Mutations at the interface between an antibody Fv and an OmpA-like domain

The target is an OmpA-like domain-containing protein from an unclassified Halomonas: MLGAFEGDVSVEGHTDSIPIATARFPSNWELSSARAIAVLRYLAELGIDIERLRAVGYAETRPLESNDSAEGRAMNRRVELLLKQELGAR

The starting Fv is: VH: DVQLKQSGPGLVQPSQSLSITCTVSGFPLSSNIVHWVRQSPGKGLEWLGVIISEEFIAYNAAFISRLTISKDNSKSQVFFKMNSLQANDTGIYYCGRDEFGLEIDYWGQGTSVTVSS VL: DIQMTQTTSSLSASLGDRVTISCRASQDISDYLNWYQQKPDGTVKLLIYYADSLESGVPSRFSGSGSGTDYSLTISNLEQEDIATYFCQQALRLRLTFGGGTKLEIK

Folding the sequences together gives this model.
């Protein structure tokens, strides 16, 4: 279902606290940003106007659950879509 | 543990519908992306669609007229329904999680579907 | 649509060999290339994402390389458990597309 929502969309990527360090992803910052960008690109292919989209990577800085357990880390590895109106996002 | 468990194998008569439920665990469905892919003798691996959120769903254009993907976040279930099956729809149907927005890192066990000719 | 081609449909090798499987895209896919292993029982597993990044839990004898339109999966020190079909997949654009697969057999 394409284009039903007409406001802005912020695509927000998150990791758990386990460090990544590869040539492609030197840190969780690159990983979370790439994750957000990939989803943004899917939305653009669905026909969402690219001027309505932004991608944000948070790395491990915004946990939903404790990173001390596997269950908590699984909850933290996520992409969130924030559907925003003209009031702007922080 | 990340798992995607699919409803069991199916024998489908021509022109009937296929329904598959993909039940996920080990991650929150509300903030994760799920793809559907099938494997058939004639077409190999073929992407069918993706549910990014309840508001953003993309379909392979060849299937859009007869395929519906939906989900229930509270039940951790993704639903796949395809109508008007024919013999060339015979194959193995997979759901899969897209953690990075770049790949399908965990796959369901597959649902074997046979459509009598 | 981006077409993915694996020209070798099957390959035989001996245990301990180094095996390379090739994949070509019909256009530049900027390293948006994944490799999957499908075991004979139908189980599918991600091996390599983003052309050369090894998925967690995958043995280090697997590696990916390439750029642009030409990509390769290499298995060093081939083991019995590596009997499988290997697929490449581009992740640059929807509709996601897969190579035809390369079936690996042990002599």

Numbering is sequential along each chain. Antibody residues are marked VH or VL, and unmarked residues are the target's.

The site combines a hydrophobic patch (Val9, Val39, Tyr42, Leu43, Leu46, Ile48, Leu81, Leu83), a strand edge at Val79, and arginines including Arg24, Arg35, Arg77 and Arg78. Every structure and effect on binding described here comes from computation rather than experiment. Each mutant is compared with the parent sequence, the best design up to that point.

1. With serine in place of both VH Asp98 and VH Phe100, and lysine in place of VH Gly101, predicted binding gets worse. VH Ser100 hydrogen-bonds to Arg35, but the backbone bond from VH Gly101 to Tyr42 is lost. The lysine touches Phe25 and lies near Arg35, which may repel it.

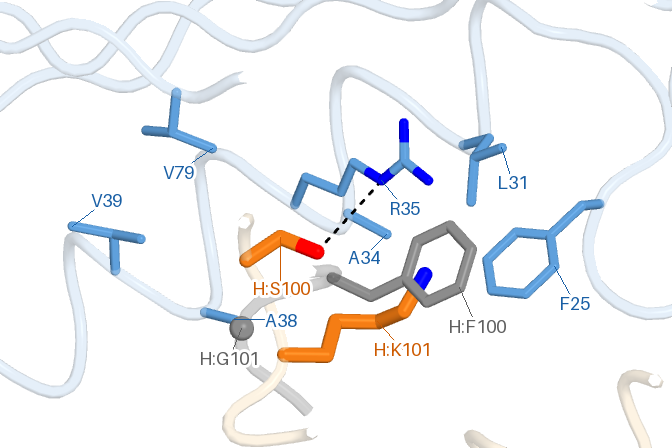
Serine in place of VH Phe100 and lysine in place of VH Gly101, with old side chains gray, new ones orange, and target residues including Phe25 and Arg35 blue. Dashes in these pictures mark polar contacts in a single prediction; the text goes by what most predictions agree on, which may be fewer bonds.

2. The predicted effect of glutamine in place of VH Asn32, tryptophan in place of VH Gly101 and leucine in place of VL Tyr50 is sharply reduced engagement. The tryptophan reaches Leu31, Ala34 and Arg35, but backbone hydrogen bonds to Tyr42 and Arg24 disappear. VH Ile33 leaves Val39 and VH Ile52 leaves Leu43, perhaps displaced by the added bulk.

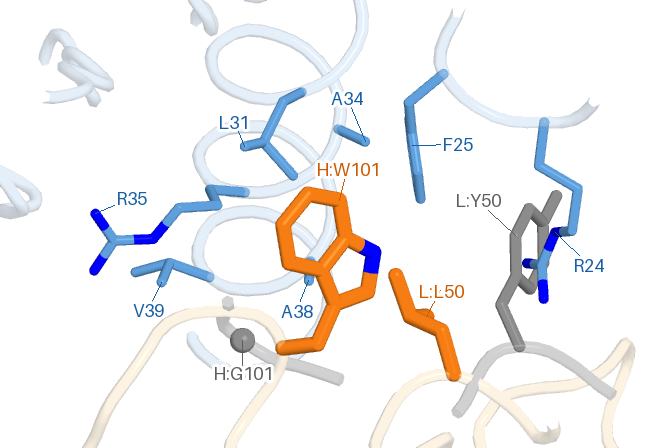
Tryptophan in place of VH Gly101 and leucine in place of VL Tyr50, with Arg24, Phe25, Leu31 and Arg35.

3. On this prediction, aspartate in place of VH Ile52 would make binding much weaker. The isoleucine, in CDR-H2, rests against Tyr42 and Leu43, whereas the mutant cannot be placed reliably on the target. Burying a charge in this hydrophobic patch is probably costly.

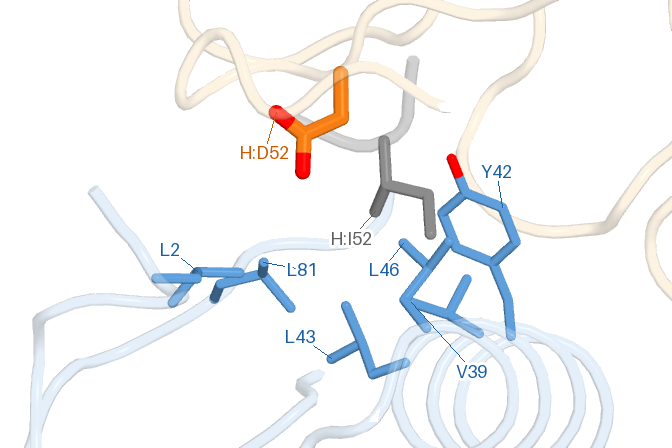
Aspartate in place of VH Ile52, with Tyr42 and Leu43.

4. For the mutant with valine in place of VH Ile57, alanine in place of VH Gly101 and asparagine in place of VL Asp52, modelled binding is far worse. In the parent sequence, the glycine bonds to Tyr42, the aspartate pairs with Arg24, and the isoleucine only grazes the target. No dependable structure emerges to show which change matters.

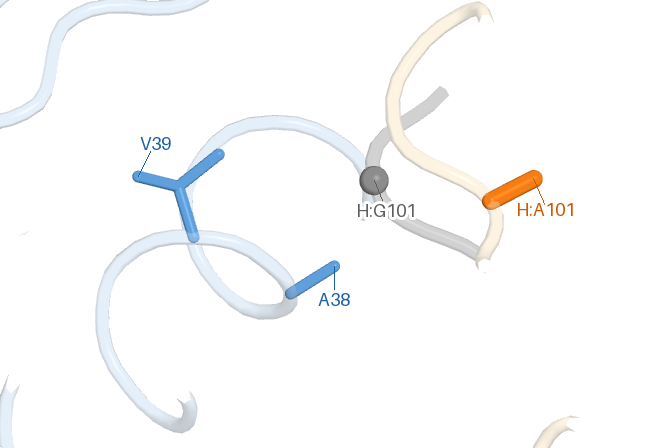
Alanine in place of VH Gly101, with Ala38 and Val39.

5. The computed outcome of serine in place of VL Ala91 and valine in place of VL Leu94 is essentially no change. In CDR-L3, the serine gives up a marginal contact with Arg41, while the valine preserves the Tyr42 packing and the backbone hydrogen bond to Glu45. Neither mutation is carried forward here.

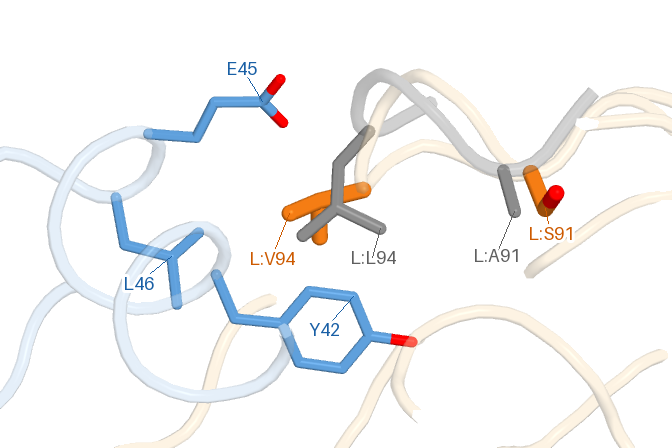
Valine in place of VL Leu94 and serine in place of VL Ala91, with Tyr42, Glu45 and Leu46.

6. When introduced together, leucine in place of VH Phe56 and threonine in place of VL Asp31 impair predicted binding. The phenylalanine spans Val9, Leu43, Ile48, Leu81 and Leu83, whereas leucine reaches only Leu43 and Leu46. The threonine forfeits a salt bridge to Arg24, so either loss could contribute.

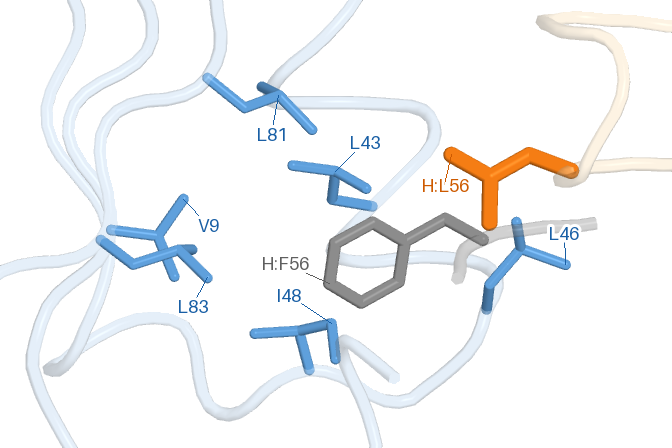
Leucine in place of VH Phe56, with Val9, Leu43, Ile48 and Leu81.

7. When it comes to leucine in place of VH Ile52, valine in place of VH Ile57 and phenylalanine in place of VL Asp52, expected binding gets worse. The leucine exchanges Tyr42 for Leu81. Arg24 loses its salt bridges to both VL Asp52 and VL Asp31, plausibly leaving its charge poorly compensated.

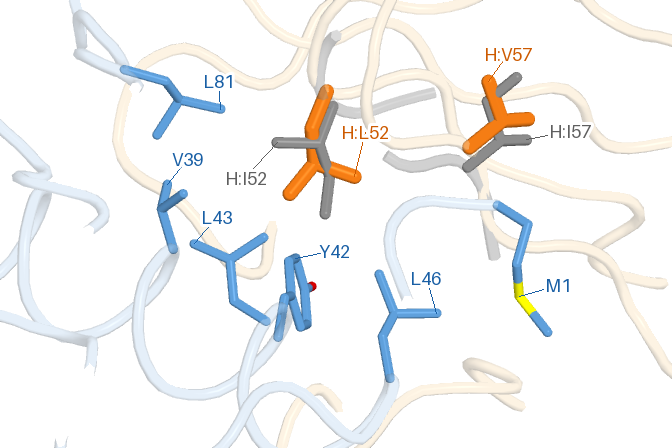
Leucine in place of VH Ile52 and valine in place of VH Ile57, with Tyr42, Leu43, Leu46 and Leu81.

8. The effect of glycine in place of VH Phe100 is improved predicted engagement, and this mutant becomes the parent sequence. The ring's packing against Arg35 is lost, but VH Pro28 gains Leu64, VH Ser31 gains Glu80, and VH Ile33 gains Val79. Less bulk in CDR-H3 may let CDR-H1 settle closer.

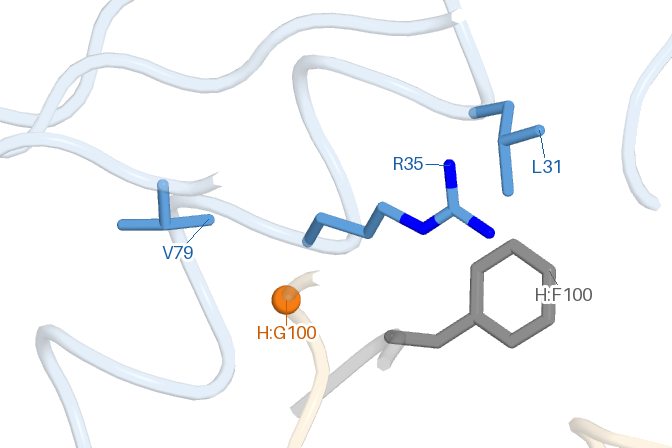
Glycine in place of VH Phe100, with Leu31, Arg35 and Val79.

9. On this prediction, tyrosine in place of VH Asn32, phenylalanine in place of VH Gly100 and valine in place of VL Leu94 would make binding stronger, and all are kept. Where asparagine only brushes Arg78, tyrosine lies against Arg77 and Arg78 and hydrogen-bonds to the Arg77 backbone. The Fv shifts, the restored phenylalanine meets Arg35, Arg78 and Val79, and VH Ser31 regains its backbone pairing with Val79. The valine keeps most of the leucine's contacts. The ring's value may depend on its neighbours, although no mutation is isolated here.

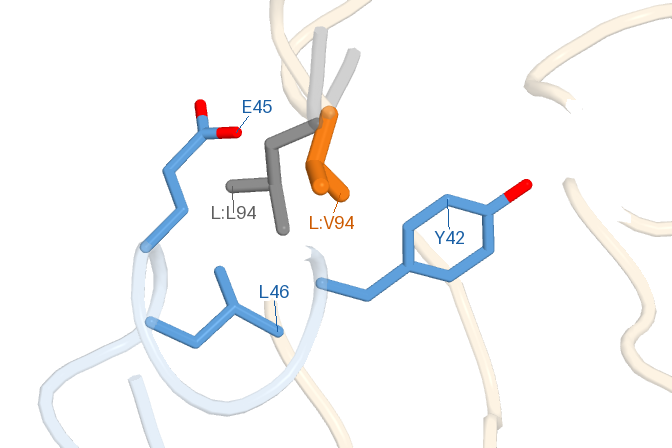
Valine in place of VL Leu94, with Tyr42, Glu45 and Leu46.

10. For the mutant with tyrosine in place of VH Phe56, predicted binding is far worse, and its placement on the target is uncertain. The phenylalanine sits among Val9, Leu43, Ile48 and Leu81, whose nonpolar side chains probably accommodate an added hydroxyl poorly.

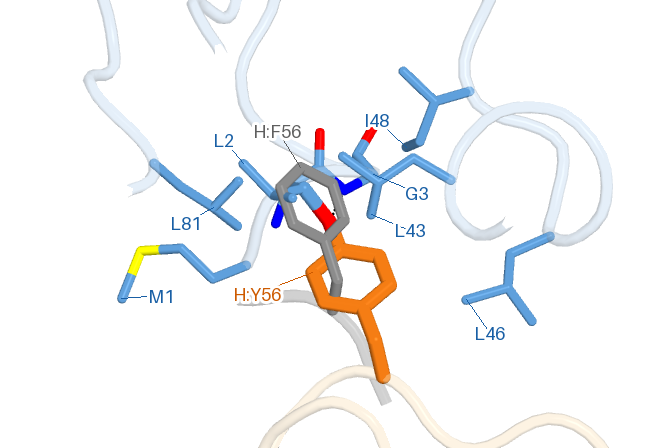
Tyrosine in place of VH Phe56, with Leu43, Ile48 and Leu81.

11. The modelled outcome of lysine in place of VH Pro28 is a large loss of engagement. Proline rests on Met75, which lysine merely skims, and both VH Tyr32 and VH Phe100 lose Arg78. Proline's rigidity may support CDR-H1, and a positive charge may be unwelcome near the arginines.

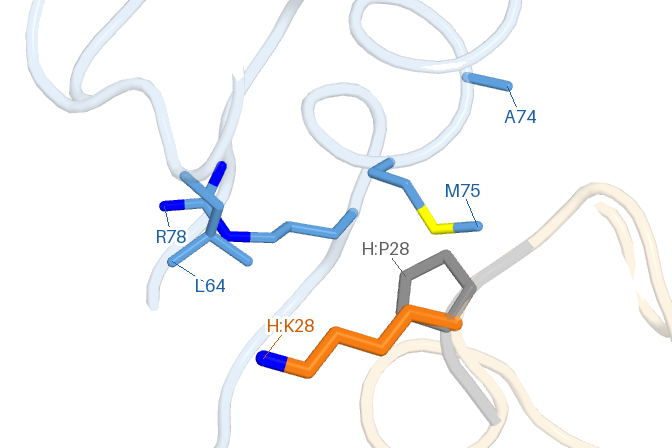
Lysine in place of VH Pro28, with Leu64, Met75 and Arg78.

12. When introduced into this Fv, tryptophan in place of VH Ile33 and glutamine in place of VL Tyr49 severely impair predicted binding. The tryptophan keeps Val39 and Tyr42 and adds Leu43. However, Tyr42 loses its packing with VH Ile52 and its hydrogen bond with VH Asp98, which suggests crowding. The glutamine, in the framework, gives up a faint Arg24 contact.

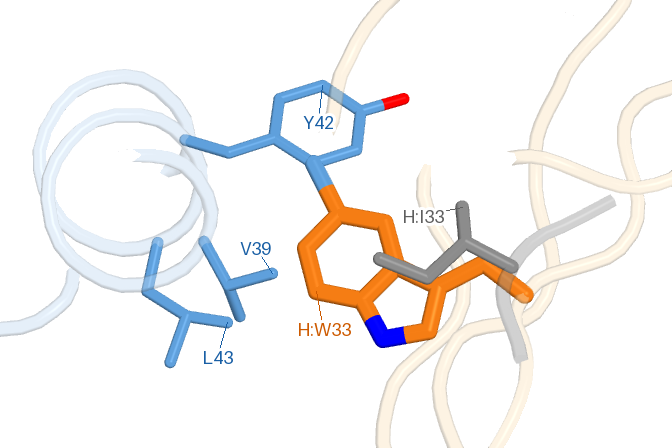
Tryptophan in place of VH Ile33, with Val39, Tyr42 and Leu43.

13. With histidine in place of VH Phe56, glycine in place of VH Leu102 and leucine in place of VL Val94, computed binding gets much worse. The more polar histidine bonds to the Leu2 backbone but leaves Val9, Ile48 and Leu81. The glycine keeps a backbone bond to Tyr42 without packing against it, and VL Leu94 misses Leu46. Reduced hydrophobic contact is a likely cause.

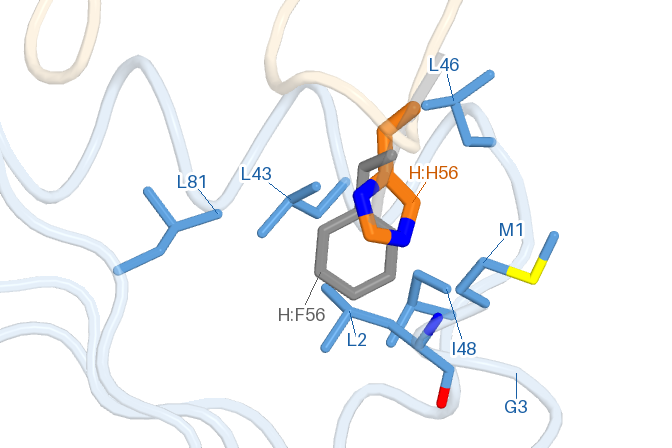
Histidine in place of VH Phe56, with Leu2, Leu43, Leu46 and Leu81.

14. The expected effect of alanine in place of VH Ser31 and aspartate in place of VL Ser53 is improved engagement, and both enter the parent sequence. The alanine retains the Arg78 contact and the Val79 backbone pairing, which needs no hydroxyl. In CDR-L2, where VL Ser53 has no lasting contact, the aspartate forms a salt bridge with Arg24, a plausible but unisolated source of the gain.

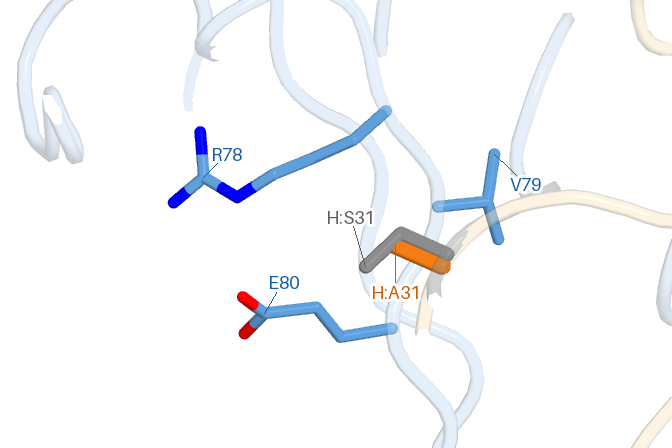
Alanine in place of VH Ser31, with Arg78, Val79 and Glu80.

15. On this prediction, serine in place of VH Ala31, valine in place of VH Ile57 and leucine in place of VH Gly101 would make binding much weaker. No reliable complex is obtained. The serine and valine each occur in earlier designs that do adopt a defined pose, so suspicion falls on replacing the glycine that bonds to Tyr42.

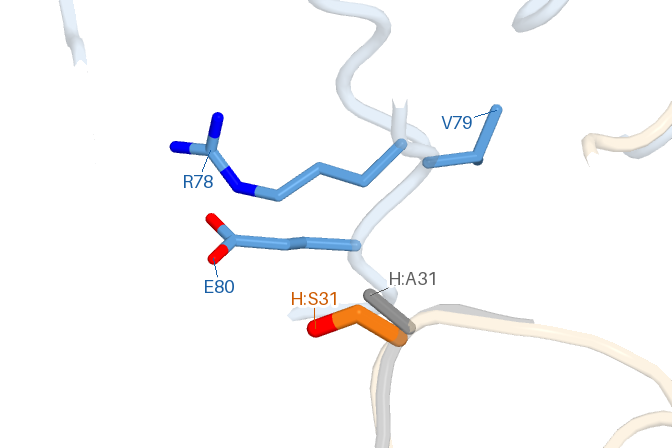
Serine in place of VH Ala31, with Arg78, Val79 and Glu80.

The best design is mutant 14: VH: DVQLKQSGPGLVQPSQSLSITCTVSGFPLSAYIVHWVRQSPGKGLEWLGVIISEEFIAYNAAFISRLTISKDNSKSQVFFKMNSLQANDTGIYYCGRDEFGLEIDYWGQGTSVTVSS VL: DIQMTQTTSSLSASLGDRVTISCRASQDISDYLNWYQQKPDGTVKLLIYYADDLESGVPSRFSGSGSGTDYSLTISNLEQEDIATYFCQQALRVRLTFGGGTKLEIK

It differs from the start by VH Ala31, VH Tyr32, VL Asp53 and VL Val94. Its interface is modelled with confidence, and its predicted binding is far better than that of the starting Fv.

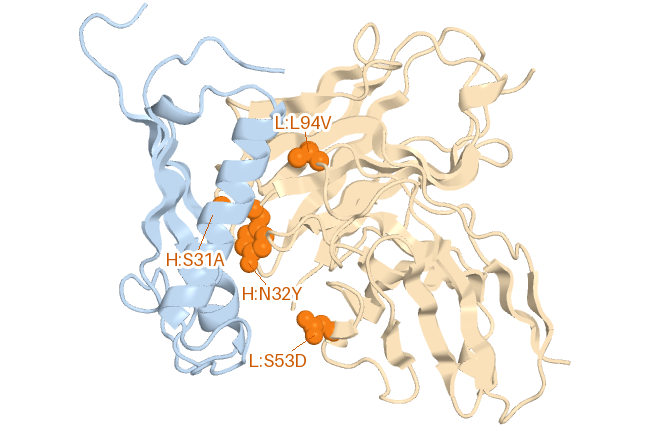
The final complex, with the target pale blue, the Fv pale orange and side chains that differ from the start as orange spheres.

The predictions favor nonpolar side chains of matched size over the patch around Tyr42 and Leu43: VH Phe56, VH Ile52 and VH Ile33, supported by VH Leu102 and by valine or leucine at VL position 94. Along Met75 to Val79, they favor VH Pro28, a small residue at VH position 31 whose backbone pairs with the strand, and VH Tyr32 together with VH Phe100. Acidic groups suit the flanking arginines, with VH Glu99 meeting Arg35 and VL Asp53 meeting Arg24.

They disfavor aspartate at VH position 52, polar rings at VH position 56, lysine at VH position 28 and, less certainly, extra bulk at VH position 33 or fewer acids near Arg24. VH Gly101 seems best retained: every mutant replacing it is predicted to bind worse, although each also carries other mutations.